Our target is 3-isopropylmalate dehydratase from Hyphomicrobiales, or possibly one domain of it: MTPIDRLTARAVPLPAANMDTDQIFPARYMSRPRSGGFADLAFRDHRFTADGATKPDFVLNQPAYAGARILVAGKNFACGSAREQAVHALLDYGFRAVIAESLGDIFASSAPENGLLAVAVGPEAAQAIQQRLAAEPGLALTVDLERRSIEVPGLGMIAFAISERRREMLMHGLDPLSQLLLMEPRIAAYEAAHDTAMPD

We start from this minibinder of 82 residues: SKRRKEFRKIKKRLKRYVKMIKKEIPKSKKQSKEFMDDAKFQLKVAQKFLDEVKDSDDEEDLKSAKQFKRIARYNLLKLLND

Here is the predicted structure of the unmutated complex.
Amino acid sequence: MTPIDRLTARAVPLPAANMDTDQIFPARYMSRPRSGGFADLAFRDHRFTADGATKPDFVLNQPAYAGARILVAGKNFACGSAREQAVHALLDYGFRAVIAESLGDIFASSAPENGLLAVAVGPEAAQAIQQRLAAEPGLALTVDLERRSIEVPGLGMIAFAISERRREMLMHGLDPLSQLLLMEPRIAAYEAAHDTAMPD
Amino acid sequence: SKRRKEFRKIKKRLKRYVKMIKKEIPKSKKQSKEFMDDAKFQLKVAQKFLDEVKDSDDEEDLKSAKQFKRIARYNLLKLLND
């Protein structure tokens, strides 16, 4: 995975509530291998007509947000059933961070495991960031994992919560086994204090 | 080869632990949410390894299998002592 320490990038506002995993990655594509890339499948039905033409009113199709790597989302972003392909689609599109009012629990857990930062900042902060981005389309934000903060020009610094484990996973770009090995001190302590014999 | 035989032995043990963890996770009442989330993630990653690496004589695959087994044993013992 590509590490994130400090990310300065354009942010795209998506304030709609209840943007579920089916809207992010439609179920009809779930059998498709990722090797072909999921960039064109992210928000497929919001971005494209059935014939493949772009929908100009959808925020991702607006030129000011071209190349955005930060998504600023609304309430219950990525709610609904588990769909890891939604995380893959957001990454393949180019997003490295999702800042939301609130997140679906499954998405919040699976995103950092795949190298996508996903943090909830609450309703007041999310609304303020959304309004700032709407006022200046194409504005870049800075997400700082070391300081656990978001720098929003013209608005200031906004703190976010992230567990130390998830912060380390993202800052160092850890693969899945290396992420598990962050548990090693706890495992070693347990092994030193307990009989770990299991039957063959 | 000797490495291939060792890999098969460790993979057999890992499969057993994964099966037992799957059985124990829905029964658990005492473990923290953090532990349970970590155990579910370990299970997912271990199962993917088992599915993708059917047989091997590669040193890195053997090393990975040993690490997955160690982590799975820890999670299983925690769940059984719940």

The site lies mostly toward the target's C-terminus. The binder's second and third helices cover a hydrophobic stretch that includes the target's Pro176, Leu177, Leu180 and Ile187, bordered by charged residues such as Glu113, Arg165 and Glu184. The binder's first and third helices also meet the target's tail, from Thr196 to Asp200. All the structures and outcomes we will discuss come from computed predictions, and no affinity has been measured.

We begin with glutamate in place of Tyr17, in the first helix. When introduced into this binder, it has no appreciable effect on predicted binding. The tyrosine rests against the target's Met198, which the glutamate hardly reaches, and the binder's Arg16 loses a hydrogen bond to the backbone of the target's Pro199. These contacts appear dispensable here, but with nothing gained, we keep the starting design.

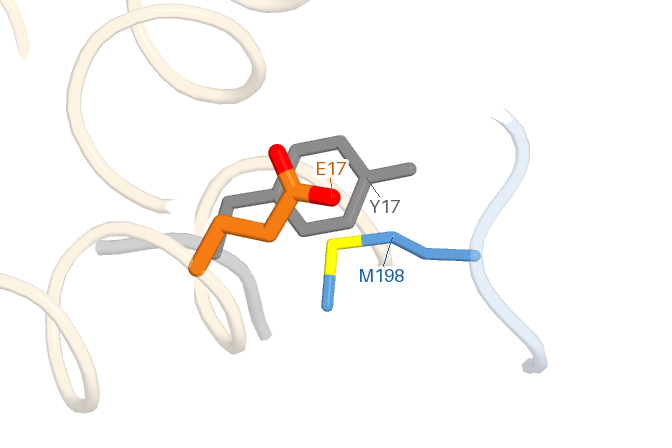
Glutamate in place of Tyr17 beside the target's Met198, with the old side chain in gray, the new in orange and the target in blue. Dashes in these pictures mark polar contacts in a single prediction; the text follows the consensus of the predictions, so the two can differ.

The next step combines glutamine in place of Val45, tryptophan in place of Phe68 and glutamate in place of Arg70. Applied to the starting design, these strongly disfavor predicted binding. Originally, Val45 and Phe68 share the target's Leu180, and Arg70 forms salt bridges with the target's Glu184 and Glu191. The variant cannot be placed reliably, so we drop it. Charge repulsion is plausible, but we cannot single out a culprit.

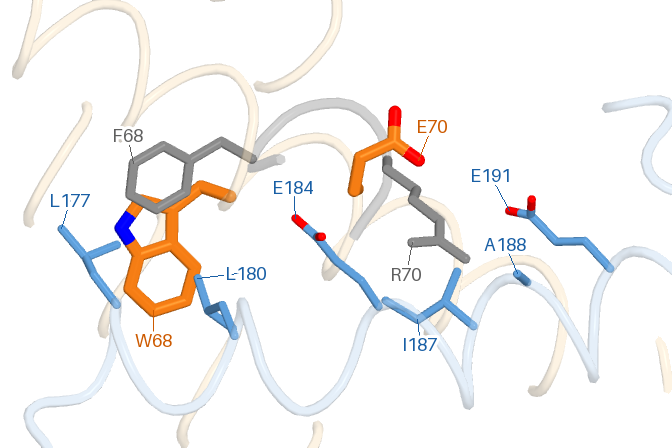
Glutamate in place of Arg70 and tryptophan in place of Phe68, with the target's Leu177, Leu180, Glu184 and Glu191.

With methionine in place of Val45 alone, modelled binding is far worse. The valine, in the second helix, sits against the target's Pro176 and Leu180, while the methionine variant finds no dependable position. Perhaps the longer side chain is hard to accommodate in this particular sequence.

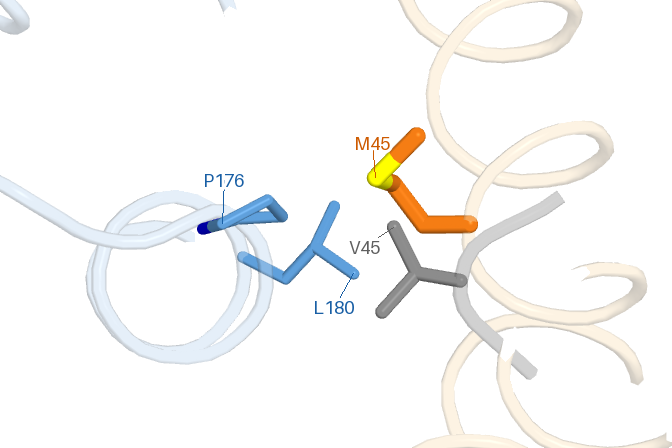
Methionine in place of Val45, near the target's Pro176 and Leu180.

For arginine in place of Phe41, the predicted binding outlook is strongly negative. From the second helix, the ring touches the target's Glu113, Pro176, Gln179 and Leu180. With arginine, no trustworthy complex emerges, possibly because a charge is costly to bury against proline and leucine.

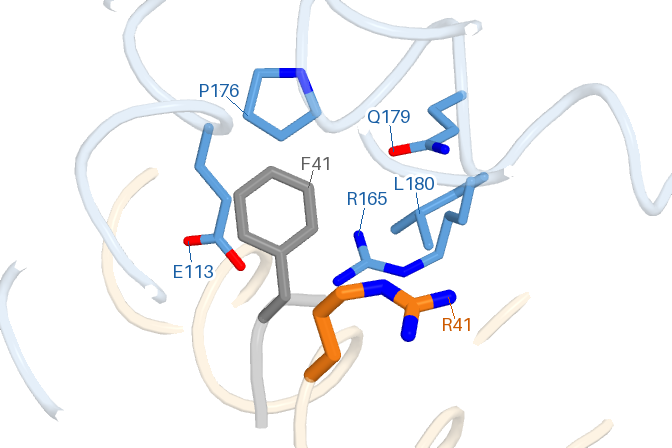
Arginine in place of Phe41, among the target's Glu113, Arg165, Pro176, Gln179 and Leu180.

Next door, introducing leucine in place of Gln42 improves predicted binding. Both side chains lie against the target's Leu180, and the binder's Ile71 now also reaches the target's Leu181. A likely explanation is that a hydrocarbon side chain suits this greasy surface better than an amide does. This becomes the best design so far.

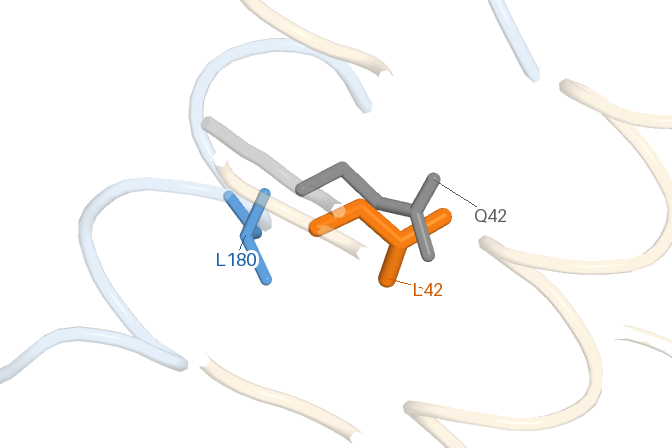
Leucine in place of Gln42, beside the target's Leu180.

Now take lysine in place of Glu34, methionine in place of Val45 and asparagine in place of Leu77. Applied to the best design so far, they strongly favor predicted binding, and we carry all three forward. In the third helix, Asn77 keeps the leucine's contacts with the target's Tyr190 and Thr196, and trades packing against Met198 for a hydrogen bond to the backbone of Ala197. In the second, Met45 touches the target's Glu113 and Pro176, where valine touched Pro176 and Leu180. Lys34 brings a like charge near the target's Arg186, which the glutamate only grazed.

We cannot assign the credit. Notice, though, that the same methionine was very damaging alone in the starting design, so its effect may depend on other positions, including the new Leu42.

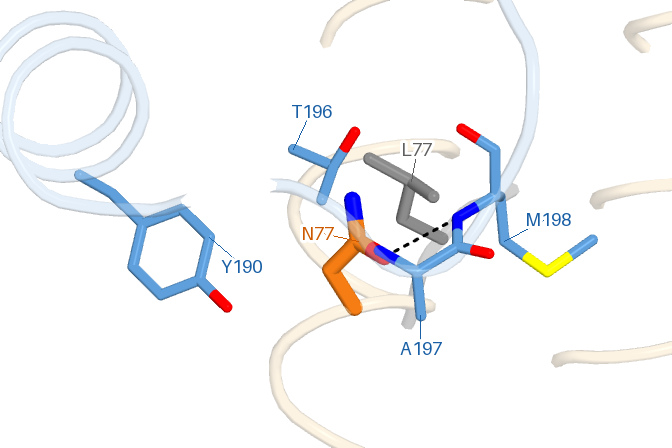
Asparagine in place of Leu77, with the target's Tyr190, Thr196, Ala197 and Met198.

With asparagine in place of Asp38, computed binding is worse. This second-helix aspartate forms salt bridges with the target's Arg165 and Arg186. Asparagine preserves the contact with the target's Met183, but offers only a hydrogen bond to Arg165. Since the shapes are so similar, the charge is probably what matters, and Asp38 stays.

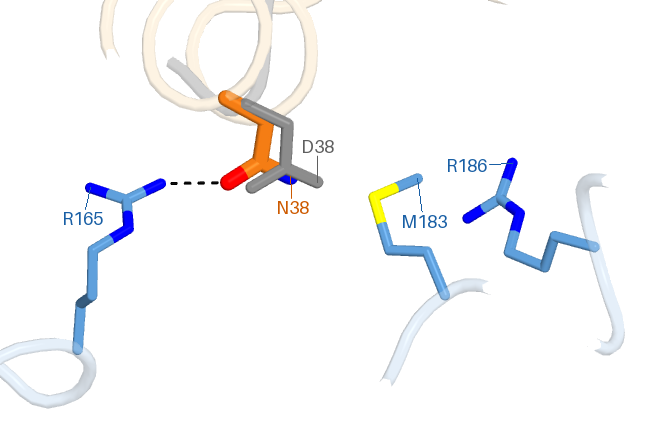
Asparagine in place of Asp38, with the target's Arg165, Met183 and Arg186.

For isoleucine in place of Ser64, in the third helix, the modelled outlook is sharply negative. The serine only brushes the target's Leu177, and the variant has no reliable placement to inspect. One possibility is that isoleucine, which branches right beside the backbone, fits awkwardly here.

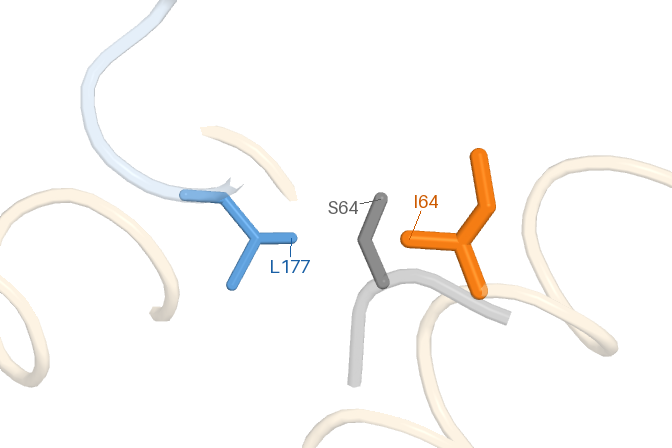
Isoleucine in place of Ser64, overlaid on the earlier design's pose beside the target's Leu177.

When we introduce arginine in place of Met20, predicted binding is essentially unchanged. The methionine, in the first helix, leans on the target's Met198, and the arginine scarcely meets it. The binder's Lys34 also ceases to sit close to the target's Arg186. Either the effects offset each other or neither matters much, and we keep Met20.

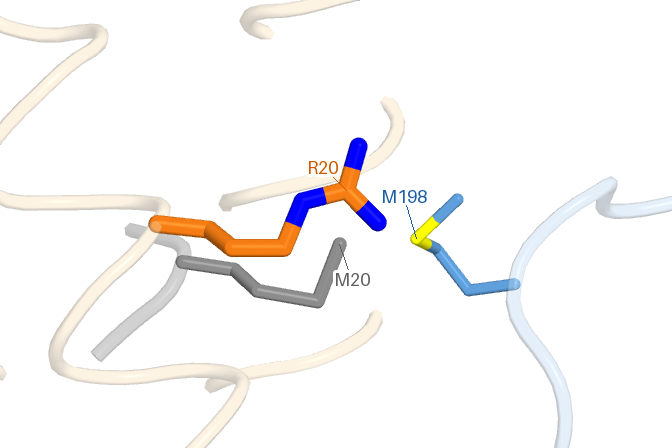
Arginine in place of Met20, near the target's Met198.

Our next step brings lysine in place of Arg13, phenylalanine in place of Leu42 and tyrosine in place of Phe68. Applied together, they heavily disfavor computed binding. Lys13 forms a salt bridge with the target's Asp200, where arginine bonded to the backbone. Phe42 still meets the target's Leu180, and Tyr68 its Leu177. Elsewhere, the binder's Phe41 loses the target's Pro176, and its Tyr17 and Met20 lose contacts with the tail. This step alone cannot separate the substitutions, and none is kept.

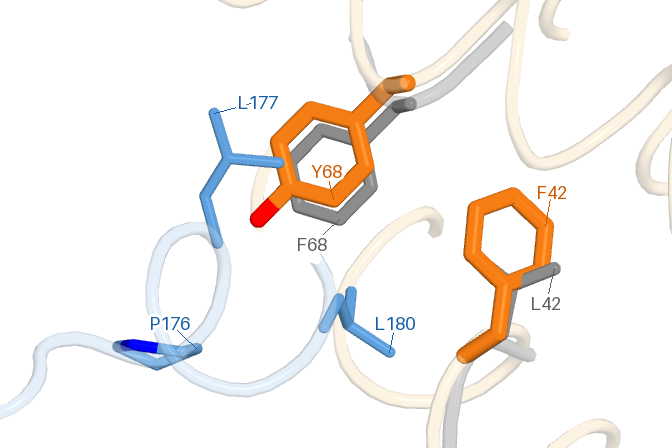
Tyrosine in place of Phe68 and phenylalanine in place of Leu42, with the target's Pro176, Leu177 and Leu180.

With only phenylalanine in place of Leu42, predicted binding is again far worse, so this substitution could by itself account for the previous result. The ring touches the target's Leu180 as leucine does, but the binder's neighbouring Phe41 comes away from the target's Met169 and Pro176. We might infer that the extra bulk disturbs the packing next door.

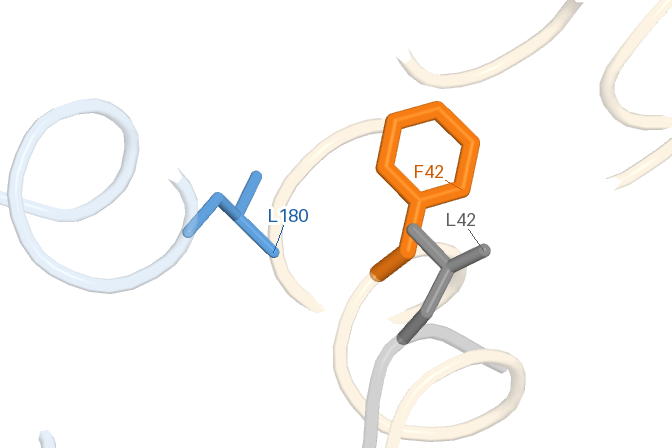
Phenylalanine in place of Leu42, beside the target's Leu180.

For lysine in place of Ser64, the predicted outlook is positive, and we adopt it. Lysine lies against the target's Leu177, which serine hardly reached. Remember that lysine has a flexible hydrocarbon stem, which can cover a leucine while the charged tip stays in water. That flexibility may explain why it fares so differently from isoleucine.

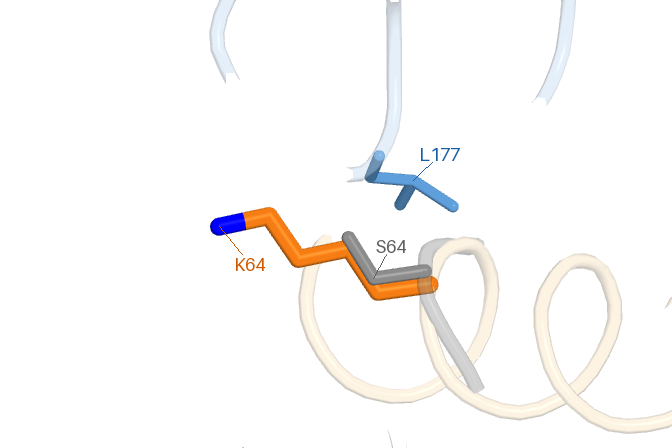
Lysine in place of Ser64, beside the target's Leu177.

Now consider aspartate in place of Lys44, serine in place of Met45 and leucine in place of Asn77. Introduced into this binder, they impair modelled binding. Lys44 has a hydrogen bond to the target's Ser109 and a salt bridge with its Glu113, whereas aspartate makes no lasting contact. Ser45 only skims the target's Pro176 and Leu180, which methionine covers. Leu77 keeps the packing but cannot supply asparagine's hydrogen bonds to the backbone of the target's Ala197 and Met198. Any of these losses could contribute, and we set the variant aside.

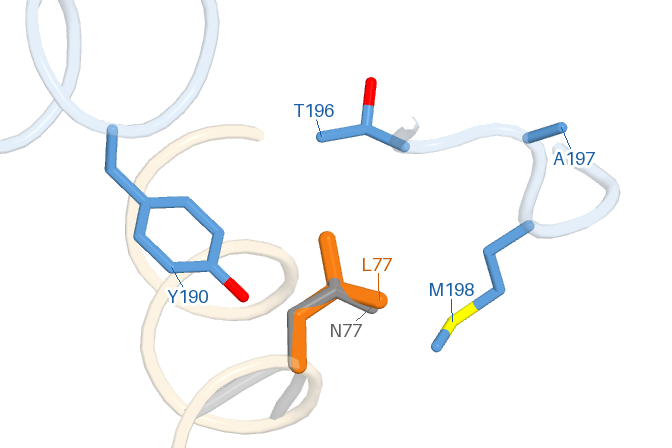
Leucine in place of Asn77, with the target's Tyr190, Thr196, Ala197 and Met198.

Applied to the best design so far, leucine in place of Phe68 strongly disfavors predicted binding. Either side chain reaches from the third helix to the target's Leu177, and the only contact lost is between the binder's Met45 and the target's Glu113. The contacts do not really explain so large a drop.

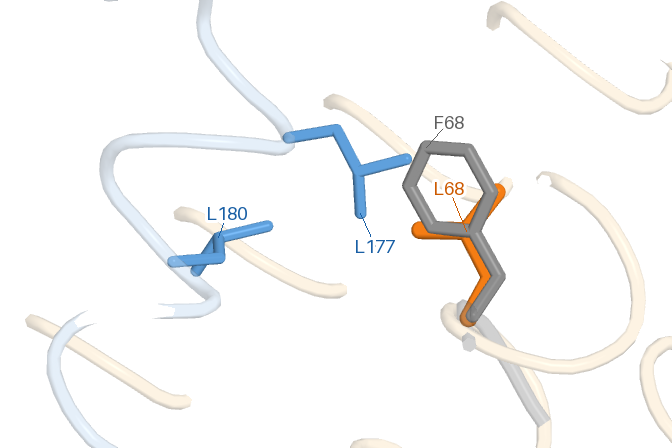
Leucine in place of Phe68, near the target's Leu177 and Leu180.

With alanine in place of Asp38, binding is expected to be far worse. The salt bridge to the target's Arg165 and the packing against its Met183 disappear, as does a backbone hydrogen bond from the binder's Asp37 to that arginine. This fits the asparagine result: losing the charge seems costly, and losing the polar group entirely more so.

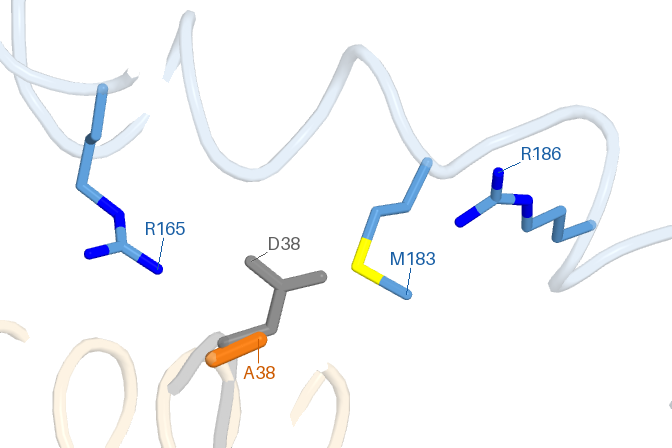
Alanine in place of Asp38, with the target's Arg165, Met183 and Arg186.

For lysine in place of Phe41, the computed outlook is very poor. By now the ring nestles among the target's Glu113, Arg165, Met169, Pro176 and Leu180. As with arginine, the variant yields no convincing arrangement, which suggests that a flexible, positive side chain cannot stand in for this ring.

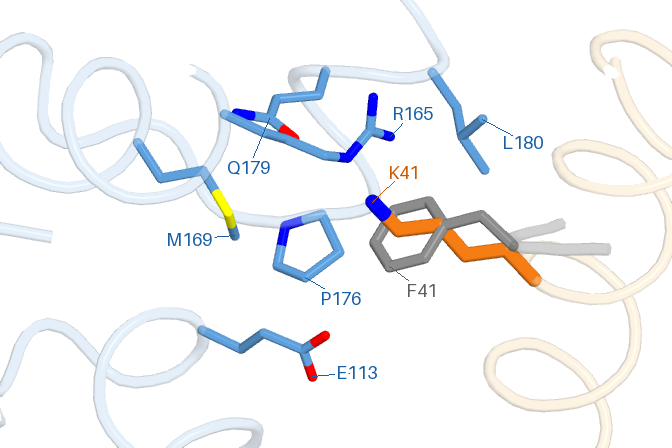
Lysine in place of Phe41, among the target's Glu113, Arg165, Met169, Pro176 and Leu180.

Introducing asparagine in place of Gln67, in the third helix, leaves predicted binding about the same. The shorter amide still touches the target's Leu177 and Leu181, and the binder's Arg70 adds packing against the target's Glu184. Either length seems acceptable, and we retain glutamine.

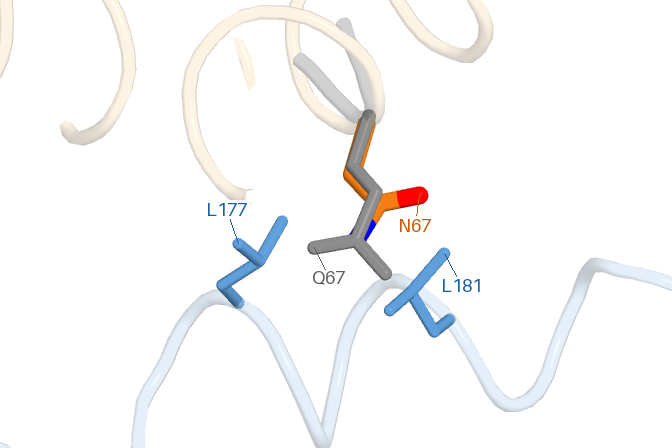
Asparagine in place of Gln67, with the target's Leu177 and Leu181.

With valine in place of Gln67, modelled binding is far worse. Valine meets the same target leucines, so the local contacts offer little explanation. Farther along, the binder's Asn77 loses its hydrogen bond to the target's Ala197, while the binder's Arg73 gains contact with the target's Met198. Valine is less comfortable in helices, and may subtly shift this one.

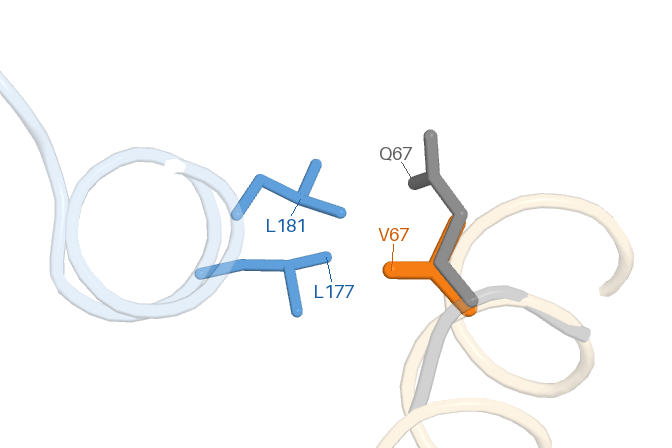
Valine in place of Gln67, with the target's Leu177 and Leu181.

The best design overall therefore carries Lys34, Leu42, Met45, Lys64 and Asn77. Its interface is confidently modelled, and it is predicted to bind far better than the starting design: SKRRKEFRKIKKRLKRYVKMIKKEIPKSKKQSKKFMDDAKFLLKMAQKFLDEVKDSDDEEDLKKAKQFKRIARYNLNKLLND

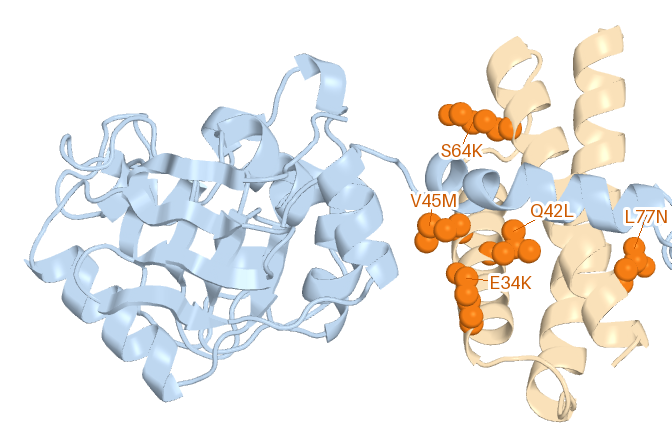
The whole final complex, with the target in pale blue, the binder in pale orange and the substituted side chains as orange spheres.

So what does this target want? The predictions favor closely fitted packing over its Pro176, Leu177 and Leu180, supplied by the binder's Phe41, Leu42 and Phe68, with a flexible lysine at 64 and an amide at 67. Methionine at 45 joins that packing, although it appears to depend on its context.

Around this core, they favor a negative charge at binder position 38, facing the target's Arg165. The preferred design also pairs its Lys44 and Arg70 with target glutamates, and bonds its Asn77 to the backbone of the tail, though these positions change only in combinations. The binder's Ile71 and Tyr74 cover the target's Ile187 but remain untested, while binder positions 17 and 20 look tolerant.

Finally, the predictions steer us away from a positive charge at binder position 41, a bulky ring at 42, a neutral residue at 38, leucine at 68, and side chains that branch beside the backbone at 64 or 67. Even against a hydrophobic surface, shape seems to count as much as greasiness.